Mutating a minibinder against an archaeal DUF3303 protein

The target is a DUF3303 domain-containing protein from Archaea.

Target sequence: MLVMQAVKHPADLCPAYNEKYRAMTVEWYEKIEQLASKHGVKFLGSYSDHMAHIVFALYDTPSMDSLLKMFAEPEMSAPLAFCKGRVFPVYDHKTTLSMIKK

Starting binder sequence: SLFGLPEDSAVTILRDAVNFAQGYLNFLQKNDFAAKRFFLKSLLAFVEDSIPFAEEAIKKYPDNEEIKRFYRILLELRRQTREALKRQ

Predicted starting complex, target first:
């Protein structure tokens, strides 16, 4: 199951200007692949829009239980407590095309 | 918006939405962690976006009982998620 995460941090908490939040963000990036793998989740990538203060991340997970167990890890959870965003299922374009064409 | 989706595809999308949101809320109700409020707000937004899709699907496919069932489940999930947010 493909799950997209879109996370917006406040401008005053941007890692470029806030050392505490920067430290949490660094730890998140350093541990995401290991902690995802620990829970059977594939971290497919993270993509940042620095101008909008938005980070997008894509996961392939067997379940929401597995994904949320990963996010409950202290290193994954800590920076999100200060953020707004969404976590939602997505379909790849081939699946979407097949659904439209049925 | 259904984007002209066939009946079977609308059923599949609604089933997937219900299964996603049920597993999501079940975990959040059983666990505490720093980002719980972030995820509860995210779940509420997802359920609120899914409800208009279900309403359009009912209008287009009024004889489909699975669509009606998924719609009722989404309404209950919205209620439960709102209540869980109030307790945070």
């Amino acid at each position: 199951m493909l799950v997209m995460q879109a996370v917006k941090h406040p401008a005053d908490l941007c890692p470029a200007y806030n050392e505490k939040y920067r430290a949490m963000t660094v730890e998140w990036y350093e541990k995401i692949e290991q902690l995802a793998s620990k829970h059977g989740v594939k971290f497919l990538g993270s993509y940042s829009d620095h101008m909008a203060h938005i980070v997008f991340a894509l996961y392939d997970t067997p379940s929401m239980d597995s994904l949320l167990k990963m996010f409950a890890e202290p290193e994954m959870s800590a920076p999100l407590a200060f953020c707004k965003g969404r976590v939602f299922p997505v379909y790849d374009h081939k699946t979407t095309l097949s659904m439209i064409k049925k | 918006s259904l984007f002209g989706l066939p009946e079977d595809s609308a059923v599949t999308i609604l089933r997937d939405a219900v299964n996603f949101a049920q597993g999501y809320l079940n975990f959040l109700q059983k666990n505490d962690f720093a980002a719980k409020r972030f995820f509860l707000k995210s779940l509420l937004a997802f359920v609120e976006d899914s409800i208009p899709f279900a309403e359009e699907a009912i209008k287009k496919y009024p004889d489909n009982e699975e669509i009606k069932r998924f719609y009722r489940i989404l309404l209950e999930l919205r209620r439960q998620t709102r209540e869980a947010l109030k307790r945070q």

All structures and outcomes here are computational predictions, and none comes from an experiment.

Round 1 makes A35L, in the loop just before the binder's second helix, and the design ranks lower than the start. Alanine rests against target S77 and L80, while leucine keeps both and also reaches A81. The added contact brings no benefit, perhaps because the loop lies too close to this target helix for a larger side chain. The starting design remains the template, which is replaced only when a mutant ranks higher.

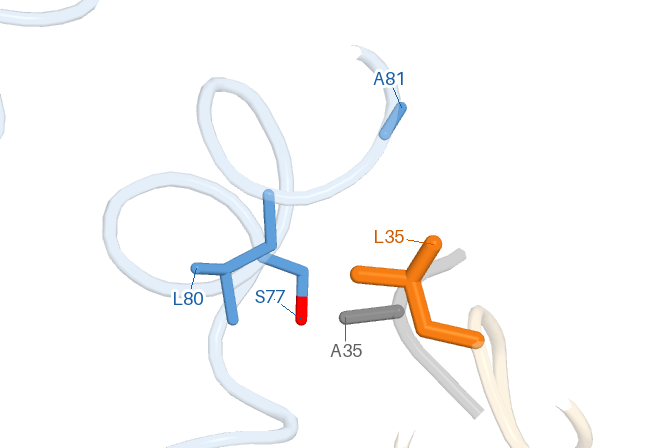
A35L beside target S77, L80 and A81, with the old side chain in gray, the new one in orange and target residues in blue. The close-ups each come from a single predicted structure, whose polar contacts are dashed; only those that persist from model to model count as bonds in the text.

Round 2 tries S9Y in the first helix, and predicted affinity is lower. Serine donates a hydrogen bond to the backbone of target M99, whereas tyrosine only leans on that residue. Binder L5 and P6 also lose touch with target I100 and K102, respectively, suggesting that the ring pushes this end of the binder away.

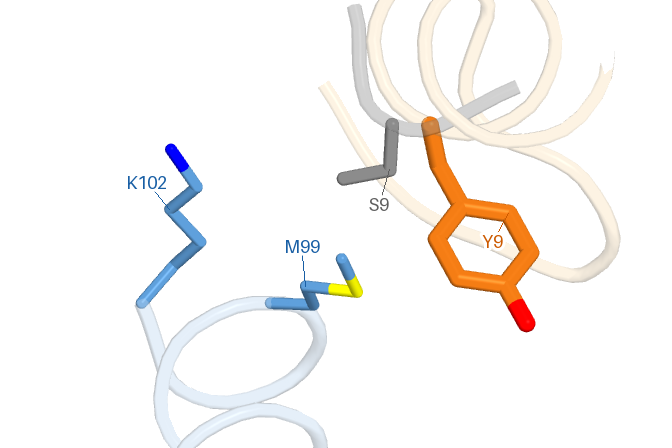
S9Y with target M99 and K102.

In round 3, F39W in the second helix ranks far lower. Tryptophan meets the same hydrophobic target residues as phenylalanine: L68, F71, L80 and V87. Nearby, binder A35 parts from target S77, so the larger ring may be wedging the surfaces apart.

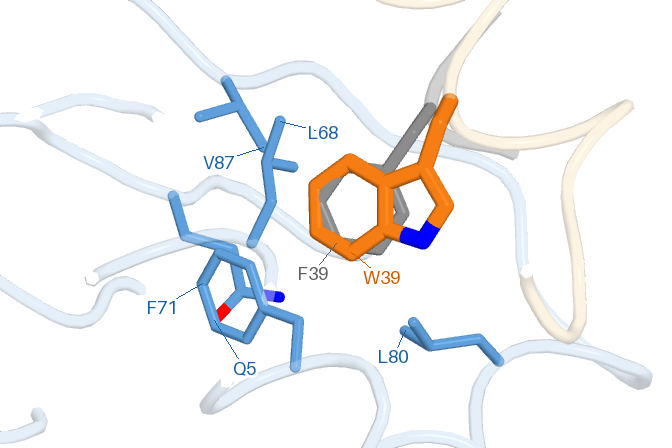
F39W among target L68, F71, L80 and V87.

Round 4 brings Y24F in the first helix and leaves the ranking essentially unchanged. Without its hydroxyl, the ring still lies against target M64 and L68 and adds V87. Several neighboring contacts rearrange with no net benefit. The hydroxyl appears dispensable, but the template keeps tyrosine.

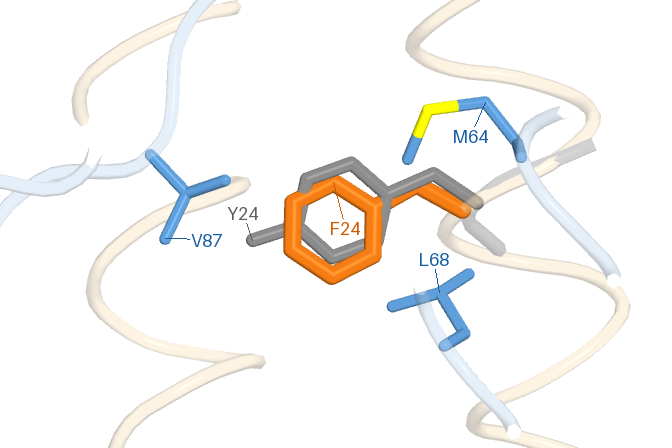
Y24F with target M64, L68 and V87.

With F46V in the second helix, round 5 gives about the same predicted affinity as the template. Phenylalanine touches target P89, and valine touches the adjacent F88 instead. One nonpolar contact seems to substitute for the other, and the mutation is not kept.

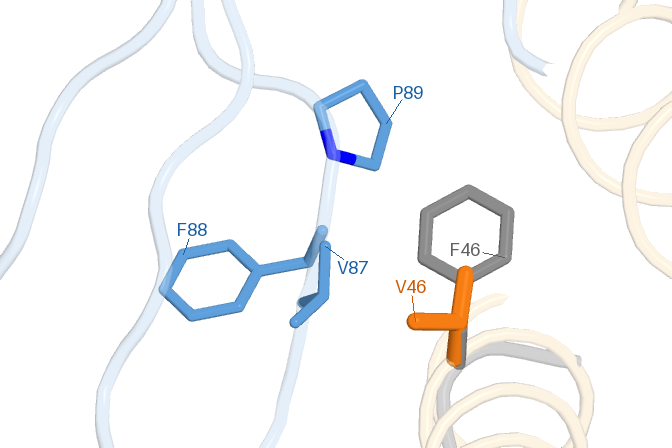
F46V near target V87, F88 and P89.

Round 6 introduces A45G in the second helix, and the design is predicted to bind more tightly. Alanine sits against target R86, while glycine forms a hydrogen bond to it through the binder's backbone. Glycine usually destabilizes a helix, but removing the methyl group may let the arginine approach more favorably. A45G joins the template. In this structure, binder F27 touches target A72 in place of D65, and the backbone of binder A35 hydrogen-bonds to target S77.

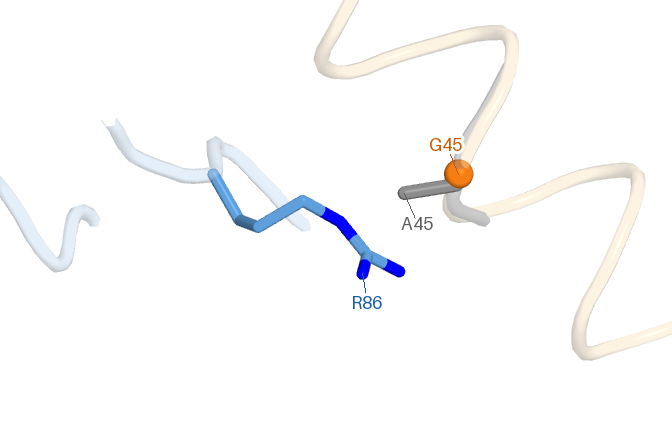
A45G beside target R86.

Round 7 puts F38N into the second helix, and predicted affinity is much lower than for the new template. Phenylalanine spans target V7, L80, C83, K84 and G85, where a helix meets the strands. The short, polar asparagine reaches only L80, and binder A35 loses its hold on target S77. Uncovering so broad a patch probably accounts for the drop.

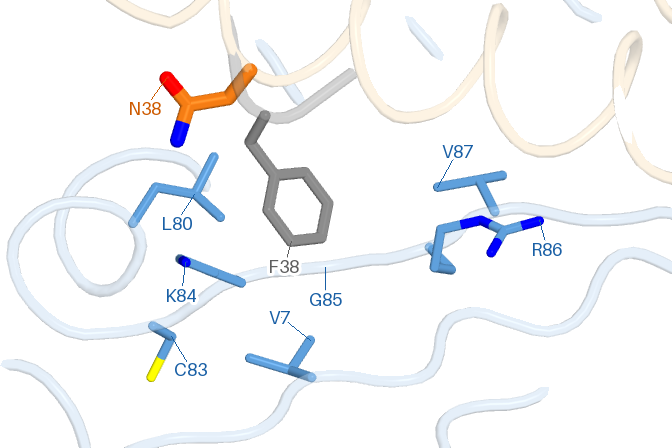
F38N with target V7, L80 and the stretch from C83 to V87.

The loop mutation A35F, in round 8, ranks far lower. Like leucine, phenylalanine adds target A81 to S77 and L80. However, the backbone hydrogen bond to S77 disappears, and binder F38 separates from target V7 and C83. Both substitutions at position 35 point to a space suited to a small residue.

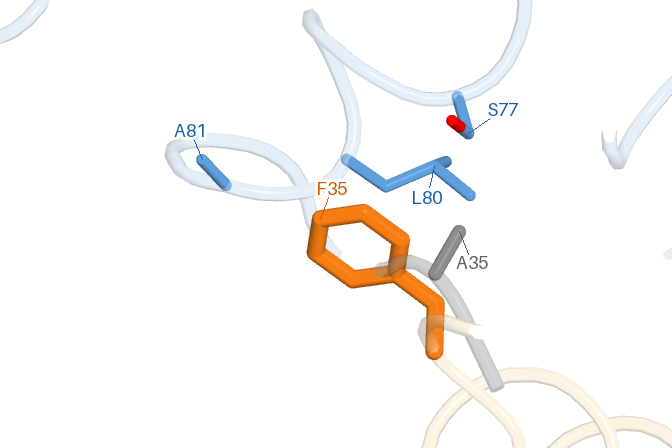
A35F against target S77, L80 and A81.

Round 9 tests F38L, which is predicted to bind much more weakly. Leucine is hydrophobic, yet it retains only target L80 from the original patch, just as asparagine does. Nonpolar character alone therefore seems insufficient, and the reach and flat face of the ring are likely what matter.

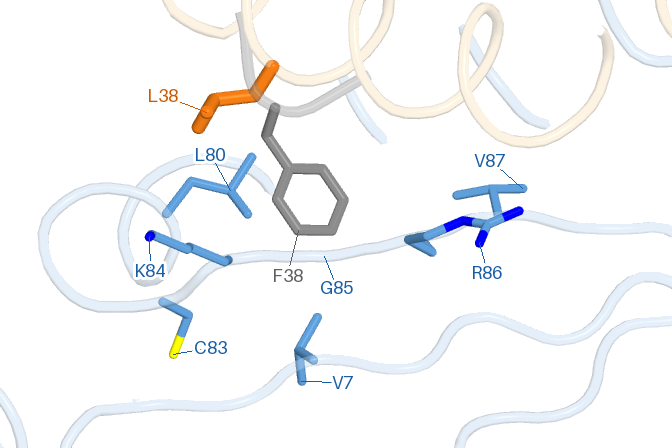
F38L with target V7, L80 and the stretch from C83 to V87.

In round 10, F27K in the first helix lowers predicted affinity sharply. Phenylalanine lies along a target helix, covering L68, K69 and A72. Lysine keeps L68 and forms a salt bridge with target D65, but gives up the other two. An ion pair that must compete with water may be a poor exchange for the surface the ring covers.

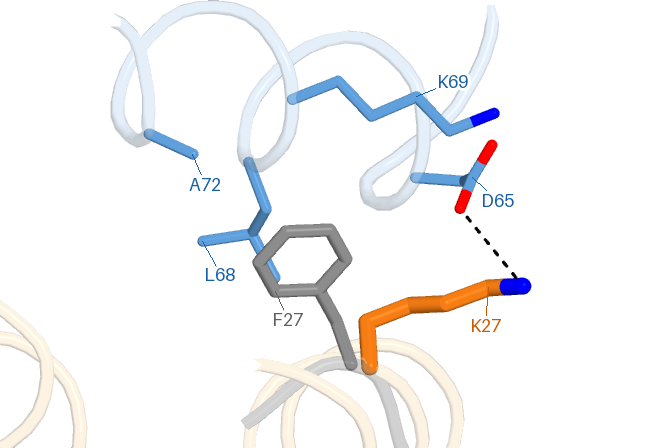
F27K alongside target D65, L68, K69 and A72.

Round 11 places F33H in the loop between the first two helices, and the design ranks lower. Phenylalanine touches only target A72. Histidine contacts L68, F71 and A72 and hydrogen-bonds to the backbones of L68 and A72. Meanwhile, binder A35 loses target S77 and binder F38 loses target C83. Those losses, or the cost of burying a polar ring, may outweigh the local gains.

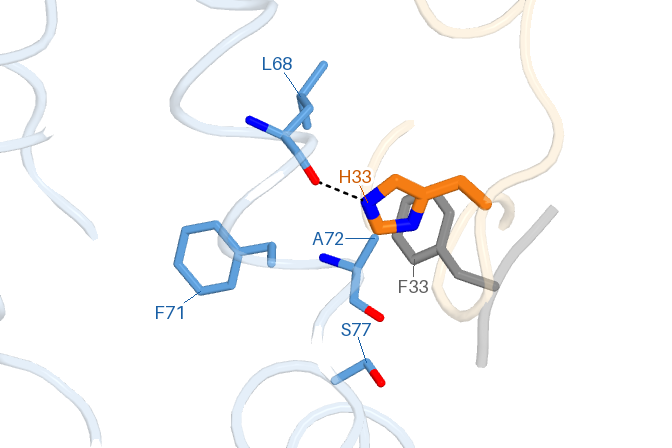
F33H with target L68, F71, A72 and S77.

Weaker binding is predicted for D49A, the second-helix mutation of round 12. Aspartate forms a salt bridge with target R86, while alanine has no lasting contact with the target. New hydrophobic contacts elsewhere do not make up the difference, which suggests that this charge pair is useful.

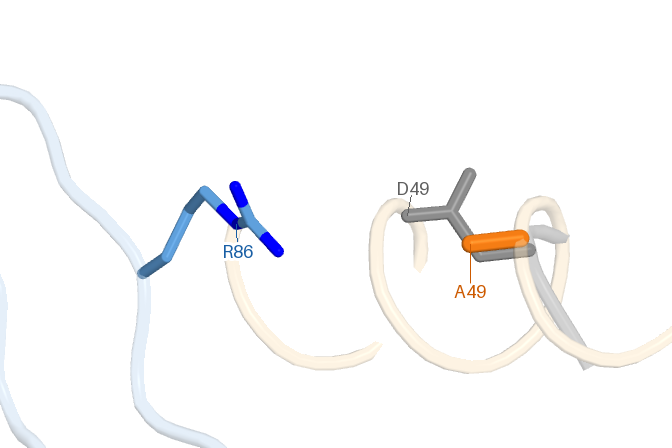
D49A beside target R86.

Round 13 makes I13A in the first helix, and it ranks roughly level with the template. Isoleucine nestles against target Y91 and M99, which alanine only grazes. That packing apparently contributes little, although the template retains isoleucine.

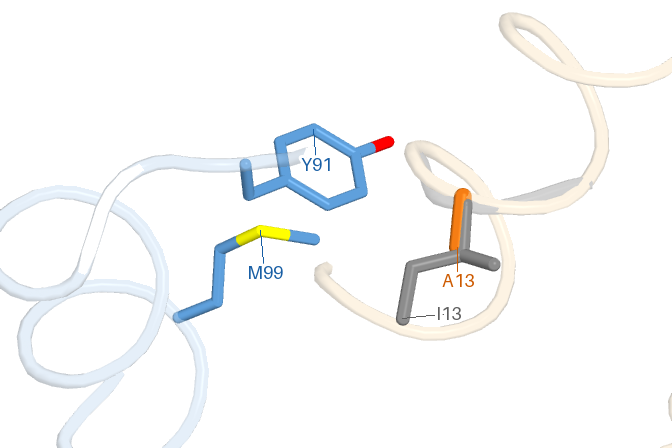
I13A near target Y91 and M99.

In round 14, F27M ranks far lower. Methionine preserves contact with target L68 and K69 but trades A72 for D65. Binder A35 also loses its hydrogen bond to target S77, and binder F38 slips off target V7. A flexible nonpolar chain seems unable to stand in for the rigid ring.

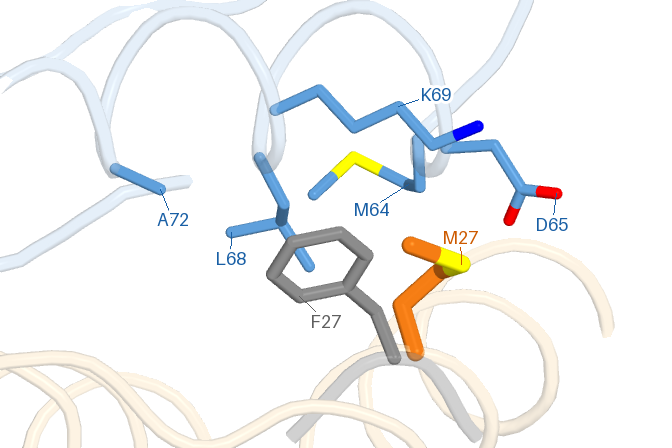
F27M with target M64, D65, L68, K69 and A72.

Round 15 tries F27I, and predicted affinity is much lower. The branched side chain touches target D65 and L68 but misses K69 and A72. Lysine, methionine and isoleucine all lose target A72 and the hydrogen bond from binder A35 to target S77, so phenylalanine may help seat the adjoining binder loop.

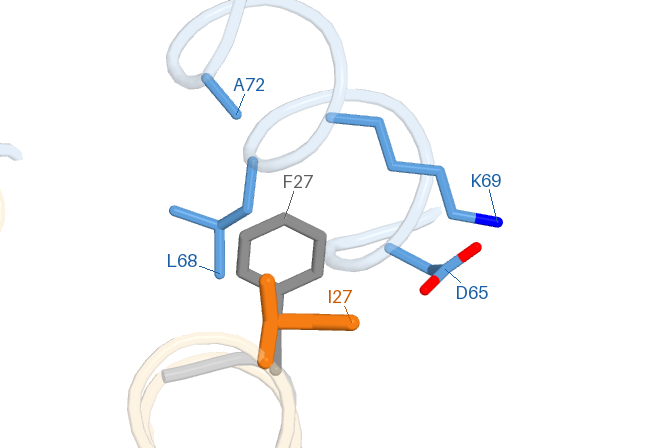
F27I alongside target D65, L68, K69 and A72.

F39L, in round 16, makes no appreciable difference to the ranking. Leucine stays against target F71 and V87 while letting go of L68 and L80. Position 39 thus appears to tolerate less bulk much better than more. The template is unchanged.

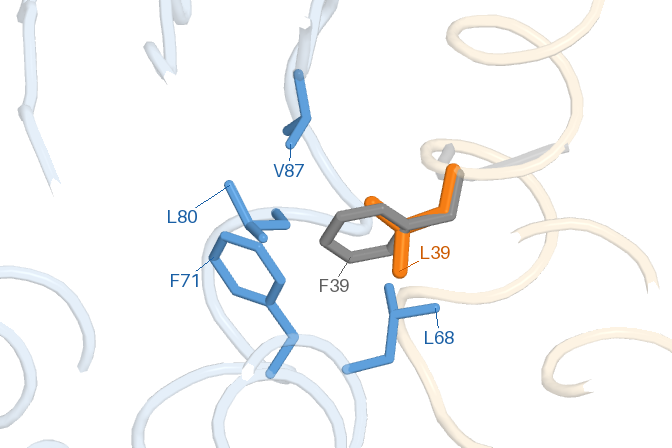
F39L among target L68, F71, L80 and V87.

Round 17 makes F39H, and the design ranks higher. Of phenylalanine's target partners, histidine keeps only F71. Binder F20 gains target V3 and V87 while losing M1, binder Y24 also reaches V87, and binder A35 loses its hydrogen bond to target S77. The smaller ring may let the first helix settle closer, but similar gains occur in lower-ranking designs, so the contacts do not fully explain the result. The mutation is kept.

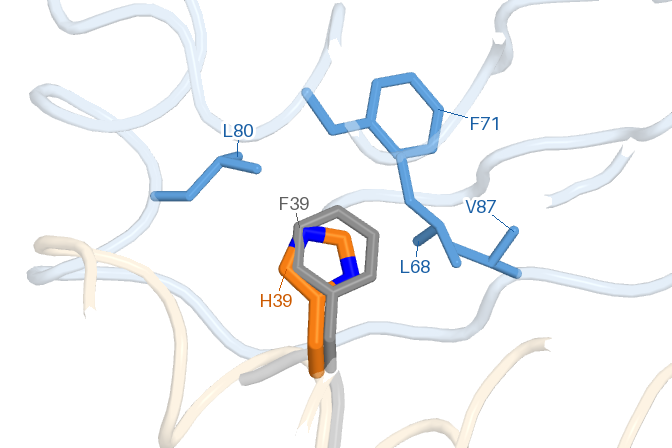
F39H among target L68, F71, L80 and V87.

The best design overall is A45G+F39H, which has higher predicted affinity than the start and a confidently modelled interface.

Final binder sequence: SLFGLPEDSAVTILRDAVNFAQGYLNFLQKNDFAAKRFHLKSLLGFVEDSIPFAEEAIKKYPDNEEIKRFYRILLELRRQTREALKRQ

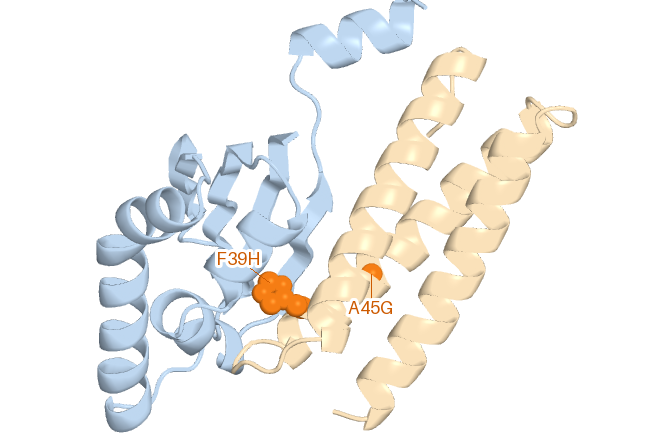
The whole final complex, with the target in pale blue, the binder in pale orange and the changes from A45G+F39H as orange spheres.

For this target, the predictions favor a binder anchored by two phenylalanines: F27 along target L68, K69 and A72, and F38 across target V7, L80 and C83 to G85. Every replacement tried at either position ranks far lower, even the hydrophobic ones. In support, they favor serine at binder position 9 for the backbone of target M99, aspartate at 49 for target R86, and phenylalanine over histidine at 33. Binder positions 13, 24 and 46 are more forgiving, at least toward the smaller nonpolar residues tried. Binder D16 and F20 also contact the target, but their importance is untested.

Elsewhere the predictions favor compact residues on the binder: alanine at 35, histidine at 39 and glycine at 45. They argue against added bulk at 9, 35 and 39, and against giving up the phenylalanines at 27 and 33 for a new salt bridge or hydrogen bonds.